User: How does a binder grip a mostly helical surface where leucines, tryptophans and small alanines lie among charged residues? The site belongs to a winged helix-turn-helix transcriptional regulator from Streptomyces, and the binder is a nanobody, numbered sequentially.

Target: MTRKRARDTDVCGVTAAVAVIDGKWKTLLLWLLEAGPHRPGELRRKIPDISEKVLTQALREMESDELVHREVHDVVPPKTVYSLTEEGRALSAALAPVAAWGHRRIDRLVAERVVPS

Starting nanobody: QVQLVESGGGLVQAGGSLRLSCVVSGSISSVNYVGWYRQAPGKQRELVAAIFGASSTYYVDSVKGRFTISKDNAKKTVYLQMNSLKPEDTADYFCNLRSFLGEEVNVWGQGTQVTVSS

Computed backbone of the complex, before any changes:
């Protein structure tokens, strides 16, 4: 017998969840798309620091992970719209307590920078 | 600049209800997070209820089924309906509004006291 190390995403639910939102932009995209469907240009306007290439790659990865749905309308030029899947909405809801923990941490760290004089 | 003003606190007997309001003044672009927190004397401030994104809600277990968070974008107001109040709900209640998109916003109100007597 020998312990077989599965990939962390195969045995740890937290690691699996983090893997699909890894990177700088995917949590922001998840949050934005919770408000409703968006075209890529609308997303770029709401995230001004993201390049078109990086946005496209993030959305493709999220589509591969079944978090977003891409719909391409048969018009000229083609119109692409992204929306959350049922799985994407479920993940967004599951992140609320993580966000709460993160907000407490942010508040603590900000207070520490202001206090010393 | 964004400011938050809470109201609706007060003294209530156990089993009673209160509705807290948090009025937002100033420009609000895209609101990503709205939460109600509470802080009892000598305790850390804790999240009670939140709306993040468009509709995802979170409630701490001790208030599930009793408290409801909601918002009215036209009135720029966030509500916390508190039913079946218990003495352990006694605290200062604060609202918090955050946005990560565009200008960063992290604003707290000054709080409203809720006191629940036996």
């Amino acid at each position: 017998m020998t312990r077989k190390r599965a990939r962390d995403t195969d045995v740890c639910g937290v690691t699996a969840a983090v893997a699909v939102i890894d990177g700088k932009w995917k949590t922001l995209l998840l949050w934005l798309l919770e408000a409703g469907p968006h075209r890529p240009g609308e997303l770029r306007r709401k995230i001004p620091d993201i390049s078109e290439k990086v946005l496209t790659q993030a959305l493709r990865e999220m589509e591969s992970d079944e978090l977003v749905h891409r719909e391409v309308h048969d018009v000229v030029p083609p119109k692409t719209v992204y929306s959350l899947t049922e799985e994407g909405r479920a993940l967004s809801a599951a992140l609320a307590p993580v966000a709460a923990w993160g907000h407490r941490r942010i508040d603590r760290l900000v207070a520490e920078r202001v206090v010393p004089s | 600049q964004v400011q938050l003003v809470e109201s609706g606190g007060g003294l209530v007997q156990a089993g009673g209800s209160l509705r807290l309001s948090c009025v937002v003044s100033g420009s609000i672009s895209s609101v990503n997070y709205v939460g109600w927190y509470r802080q009892a004397p000598g305790k850390q401030r804790e999240l009670v209820a939140a709306i993040f994104g468009a509709s995802s809600t979170y409630y701490v277990d001790s208030v599930k089924g009793r408290f409801t968070i909601s918002k009215d974008n036209a009135k720029k107001t966030v509500y916390l309906q508190m039913n079946s109040l218990k003495p352990e709900d006694t605290a200062d209640y604060f609202c918090n509004l955050r946005s990560f998109l565009g200008e960063e916003v992290n604003v707290w109100g000054q709080g409203t006291q809720v006191t629940v007597s036996s």

Expert: It must cover nonpolar surface while compensating any polar groups it strips of water. All structures and effects here are a model's predictions, plausible but unverified by experiment.

User: True or false: glutamate in place of the nanobody's Arg98 and tyrosine in place of Asn106, both in CDR3, would outperform the start.

Expert: The start has no reliable pose, so its contacts are unknown. False, the mutant is predicted to underperform. It also lacks a reliable pose, leaving the loss unexplained.

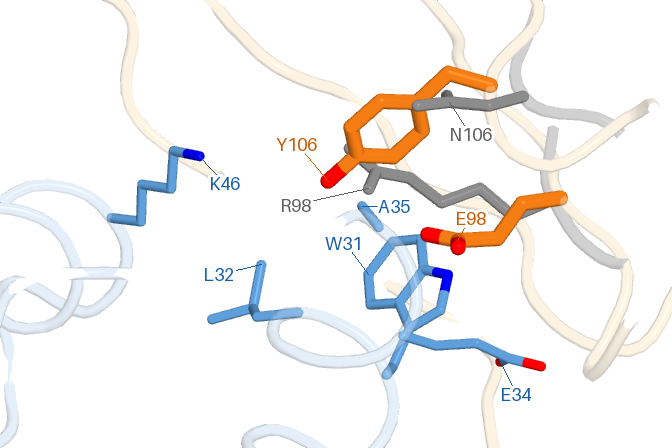
Glutamate for Arg98 and tyrosine for Asn106, with old side chains gray, new ones orange, and target residues including Trp31 and Glu34 blue. These views use one predicted model apiece and draw its polar contacts as dashes; the description keeps to bonds found in a majority of the models.

User: With phenylalanine in place of Tyr58 in CDR2 and leucine in place of Phe100 in CDR3, would binding remain the same?

Expert: Yes, predicted binding is about the same, still without trustworthy contacts.

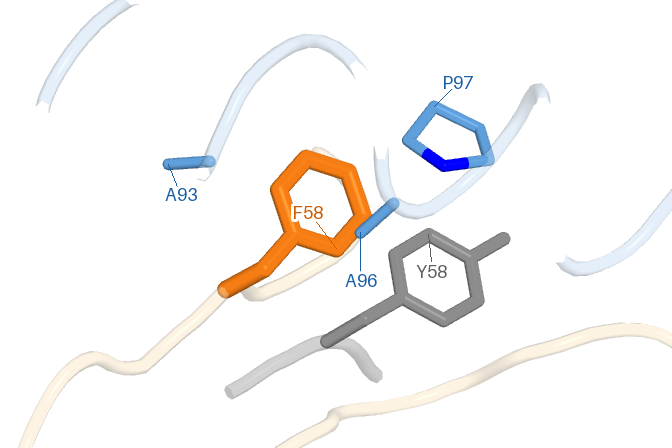
Phenylalanine for Tyr58, with target Ala93, Ala96 and Pro97.

User: Should alanine in place of Tyr58, with threonine in place of Arg98, count as a gain of binding?

Expert: No, it loses binding in the model, and the pose is too uncertain to say why. The start remains the working design.

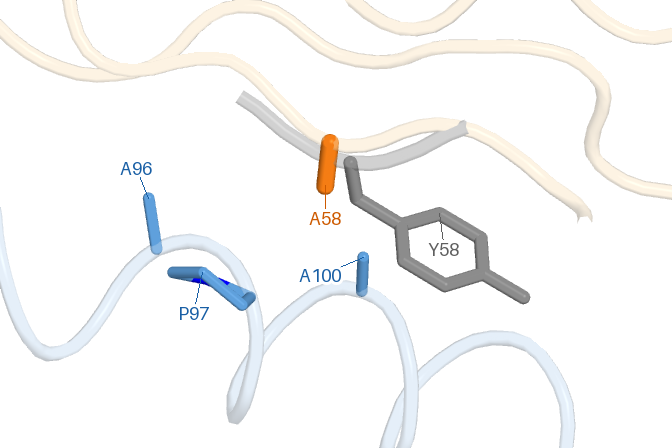
Alanine for Tyr58, with target Ala96, Pro97 and Ala100.

User: Does binding survive threonine in place of Ser56 in CDR2 and tyrosine in place of Leu101 in CDR3?

Expert: Yes, and it is predicted to improve, making this the working design. A credible pose emerges: Thr56 hydrogen-bonds to target Glu34 through backbone and side chain and touches Ala93, while Tyr101 lies against target Leu28 and Leu32. Either substitution could be anchoring it.

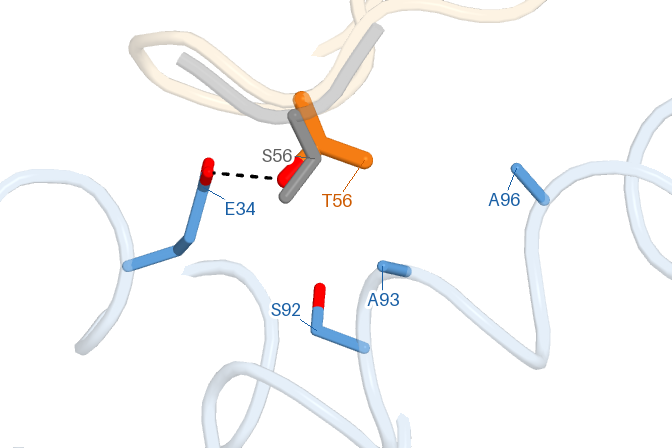
Threonine for Ser56, with target Glu34 and Ala93.

User: Ser55 and Thr56 both hydrogen-bond to target Glu34. With histidine in place of Ser55 and valine in place of Thr56, how does binding compare?

Expert: It is computed to be better, and both carry forward. His55 bonds to the backbone of target Glu34, and Val56 rests against target Trp31 and Glu34. These contacts may outweigh threonine's lost bonds.

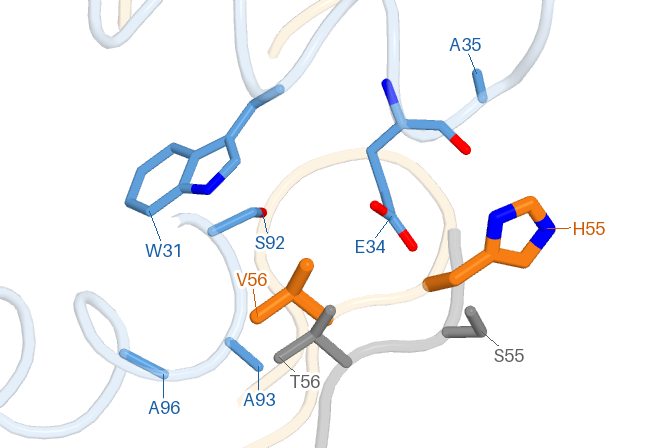
Histidine for Ser55 and valine for Thr56, with target Trp31 and Glu34.

User: Thr57 grazes target Ala96, while Arg98 contacts target His103 and forms a salt bridge with Asp107. Tell me what tyrosine in place of Thr57 and asparagine in place of Arg98 do to affinity.

Expert: They lower predicted affinity sharply, leaving no dependable pose. Losing the charge pair is a plausible cause, though tyrosine's bulk may contribute.

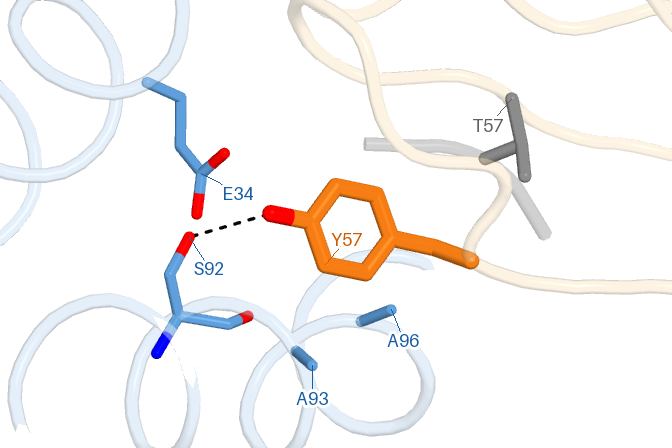
Tyrosine for Thr57, with target Ala93 and Ala96.

User: Phe52 in CDR2 touches target Trp31, Ala96 and Ala99. Tyr101 now touches target Trp25, Leu28 and Ile47 and hydrogen-bonds to Asp49. True or false: valine in place of Phe52 and proline in place of Tyr101 would outperform the working design.

Expert: False, the mutant is expected to do far worse, and its placement becomes uncertain. Removing both aromatic rings probably sacrifices much of the buried surface.

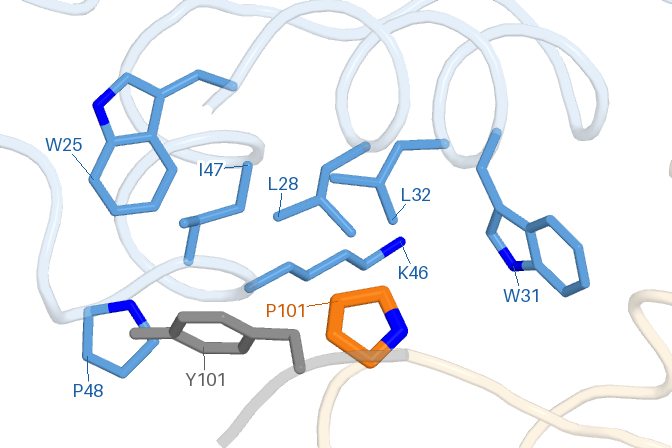
Proline for Tyr101, with target Trp25, Leu28 and Ile47.

User: At those same contacts, with tyrosine in place of Phe52 and tryptophan in place of Tyr101, would binding stay the same?

Expert: No, it is predicted to decrease. Tyr52 keeps its partners, adds target His103 and bonds to the backbone of Ala100. Trp101 touches target Leu28 and Leu32 and bonds to the backbone of Lys46, but leaves Trp25, Ile47 and Asp49, which may explain the loss.

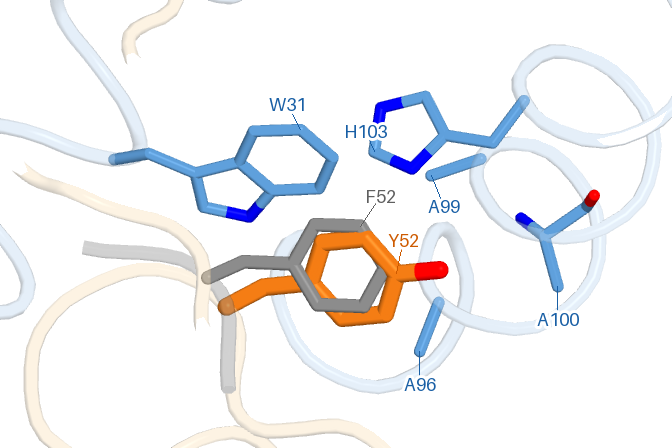
Tyrosine for Phe52, with target Trp31, Ala100 and His103.

User: Val56 meets target Trp31 and Glu34, and Phe100 also meets Trp31. Are isoleucine in place of Val56 and leucine in place of Phe100 a gain?

Expert: No, the modelled effect is neutral, so neither is kept. Ile56 touches target Glu34, Ser92 and Ala93, and Leu100 still reaches target Trp31, apparently an even trade.

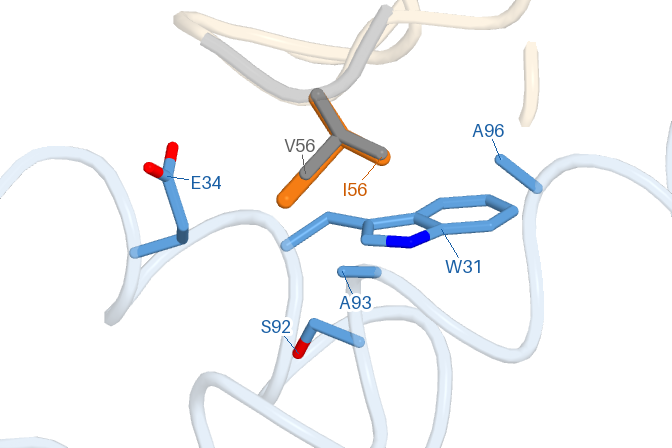
Isoleucine for Val56, with target Glu34, Ser92 and Ala93.

User: Gly53 in CDR2 has no lasting contact, unlike Val56. Does binding survive alanine in place of Gly53 and threonine in place of Val56?

Expert: Yes, and the prediction improves, giving a new working design. Ala53 meets target Trp31, while Thr56 regains its bonds to target Glu34 and adds one to Ser92. Threonine's earlier removal also accompanied a gain, so its value may depend on its neighbours, or alanine may be responsible.

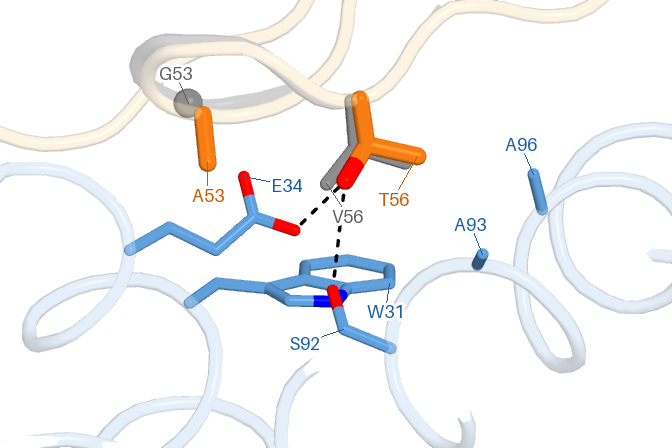
Alanine for Gly53 and threonine for Val56, with target Trp31, Glu34 and Ser92.

User: In CDR1, Val31 touches target Leu28 and Leu32, and Tyr33 touches target His103. Following leucine in place of Val31 and glutamine in place of Tyr33, how does the mutant compare?

Expert: It is predicted to bind better, and both stay. Leu31 contacts target Leu32, Gln33 hydrogen-bonds to target His103, and Thr56 reaches target Ala96. Phe52 gains target Ala100 and His103, perhaps because the slimmer glutamine makes room.

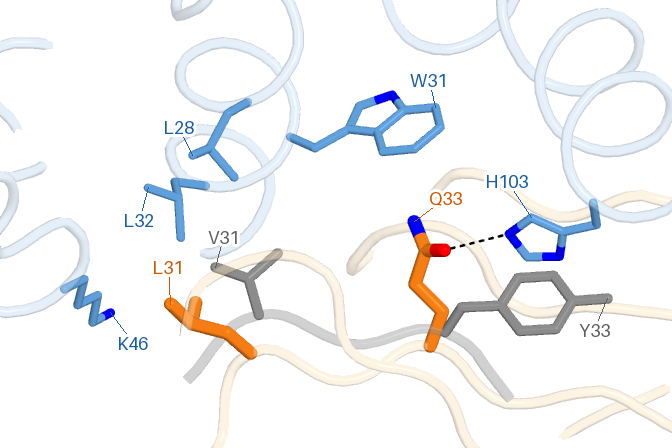
Leucine for Val31 and glutamine for Tyr33, with target Leu32 and His103.

User: The nanobody's Ser30 and Glu103 lack stable contacts, while Phe100 lies against target Leu28 and Trp31. What do aspartate in place of Ser30, isoleucine in place of Phe100 and glycine in place of Glu103 do to affinity?

Expert: They raise computed affinity, and all three carry forward. Asp30 forms a salt bridge with target Lys46, Ile100 keeps only target Leu28, and Gly103 has no steady partner. The charge pair may drive the gain, but it is not isolated.

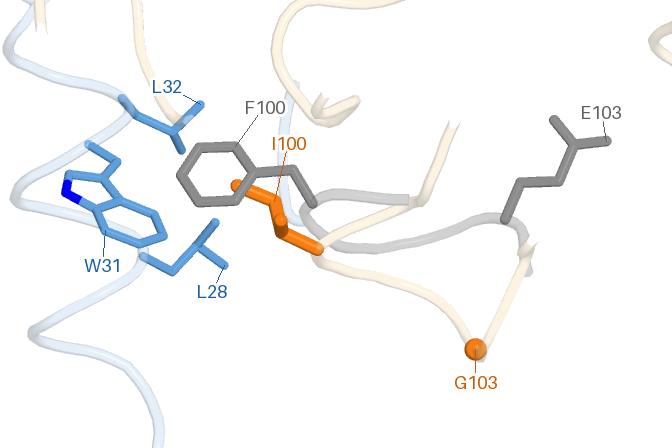
Isoleucine for Phe100 and glycine for Glu103, with target Leu28 and Trp31.

User: Ala54 and Thr56 both hydrogen-bond to target Glu34, and they touch target Ala35 and Ala96 respectively. True or false: asparagine in place of Ala54 and glutamine in place of Thr56 would outperform the working design.

Expert: False, predicted binding is far worse, with no convincing pose. Longer side chains may disturb the close fit of CDR2 around that glutamate.

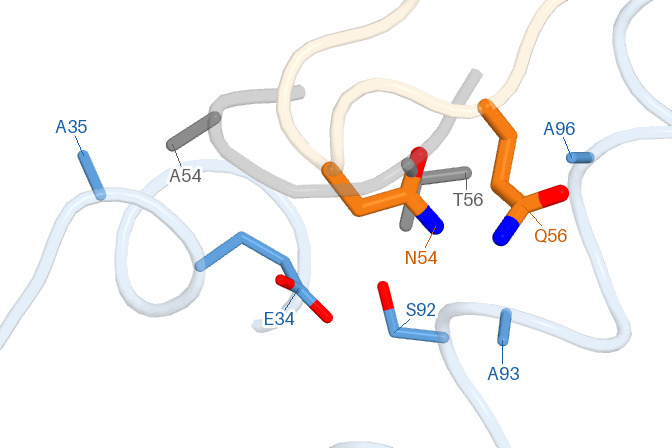
Asparagine for Ala54 and glutamine for Thr56, with target Glu34 and Ala35.

User: Ala53 touches target Trp31 and Glu34, Thr56 holds that glutamate, and Tyr101 spans target Trp25, Leu28 and the Ile47 to Asp49 loop. With lysine in place of Ala53, valine in place of Thr56 and aspartate in place of Tyr101, would binding be unchanged?

Expert: No, it is expected to fall steeply, and the pose becomes unreliable. Valine was tolerated earlier, so suspicion falls on lysine's bulk or on aspartate, which removes a ring and could repel target Asp49.

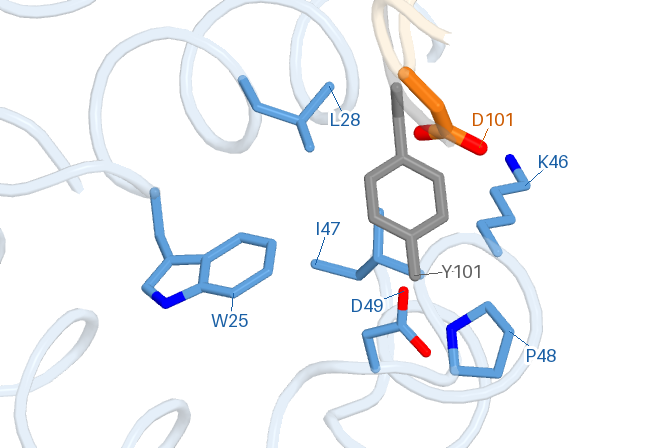
Aspartate for Tyr101, with target Trp25, Ile47 and Asp49.

User: Ile100 touches target Leu28, and Tyr101 bonds to both backbone and side chain of target Asp49. Should phenylalanine in place of each count as a gain?

Expert: No, the model predicts a loss. Phe100 adds target Trp31 and Thr56 bonds to target Ser92, but Phe101 keeps only target Trp25, Leu28 and Ile47. The missing hydroxyl and its bonds are the likely cost.

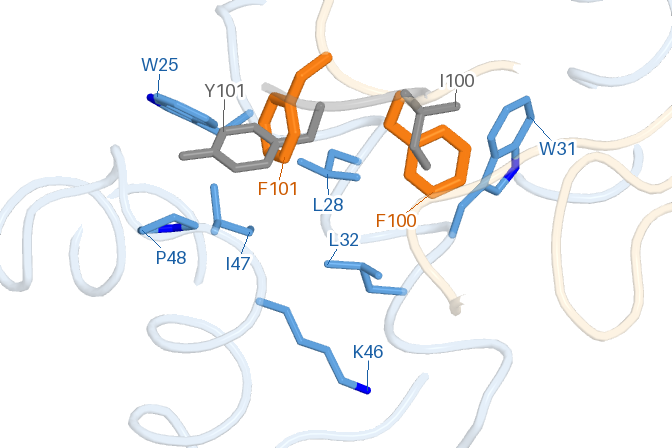
Phenylalanine for Ile100 and Tyr101, with target Trp25, Leu28 and Trp31.

User: Leu31 touches target Leu32, while Gln33 touches target Trp31 and bonds to His103. Does binding survive tyrosine in place of Leu31 and leucine in place of Gln33 intact?

Expert: No, predicted binding weakens. Tyr31 adds target Ala35, Lys46 and a hydrogen bond to His38, but Leu33 only brushes its partners. Asp30 loses its salt bridge, and Tyr101 loses its bond to the backbone of target Asp49. These polar losses seem to outweigh the added packing.

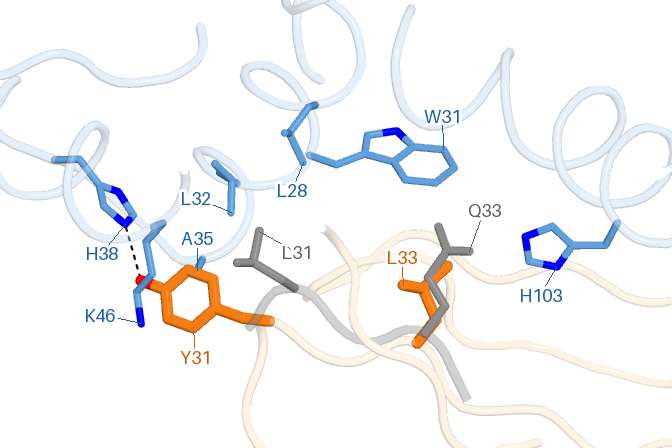
Tyrosine for Leu31 and leucine for Gln33, with target His38, Lys46 and His103.

User: Phe52 covers target Trp31, Ala96, Ala99, Ala100 and His103, and Thr56 still holds target Glu34. Following leucine in place of Phe52 and tyrosine in place of Thr56, how does binding compare?

Expert: It is computed to be far worse. Leu52 retains only target Ala99. Tyr56 packs broadly, but it and His55 lose their bonds to target Glu34, and Tyr101 loosens its hold on the target loop. A new bond from the nanobody's Tyr37 to target Asp107 apparently cannot compensate.

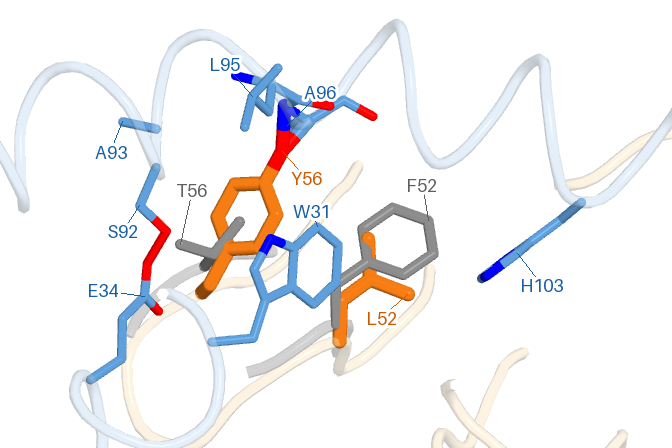
Leucine for Phe52 and tyrosine for Thr56, with target Trp31, Glu34 and Ala96.

User: Which design is best overall?

Expert: The mutant that introduced Asp30, Ile100 and Gly103, which inherits Leu31, Gln33, Ala53, His55, Thr56 and Tyr101. It is predicted to bind far better than the start, with a confidently modelled interface.

Its sequence: QVQLVESGGGLVQAGGSLRLSCVVSGSISDLNQVGWYRQAPGKQRELVAAIFAAHTTYYVDSVKGRFTISKDNAKKTVYLQMNSLKPEDTADYFCNLRSIYGGEVNVWGQGTQVTVSS

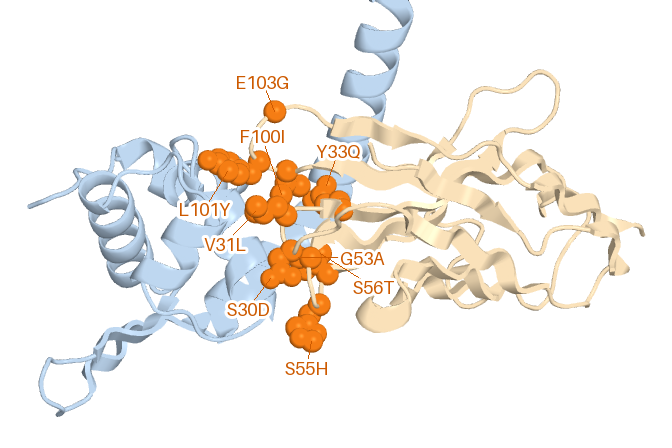
The final complex, with the target pale blue, the binder pale orange and side chains that differ from the start as orange spheres.

User: What does this target want from a binder?

Expert: The predictions favor two aromatic anchors: Phe52 against target Trp31 and the nearby alanines, and Tyr101 against target Trp25, Leu28 and Ile47, with its hydroxyl available for Asp49. They favor compact residues at binder positions 53, 54 and 56, where the CDR2 backbone and Thr56 hydrogen-bond to target Glu34, and nonpolar ones at 31 and 100 against the target's leucines. Around this core, the binder's Asp30, Gln33 and Arg98 pair with target Lys46, His103 and Asp107 respectively.

Because the substitutions come in groups, individual roles remain inferences. Still, the predictions argue against removing either aromatic ring, dropping the Tyr101 hydroxyl, replacing Arg98, or crowding target Glu34 with long side chains at binder positions 53, 54 and 56.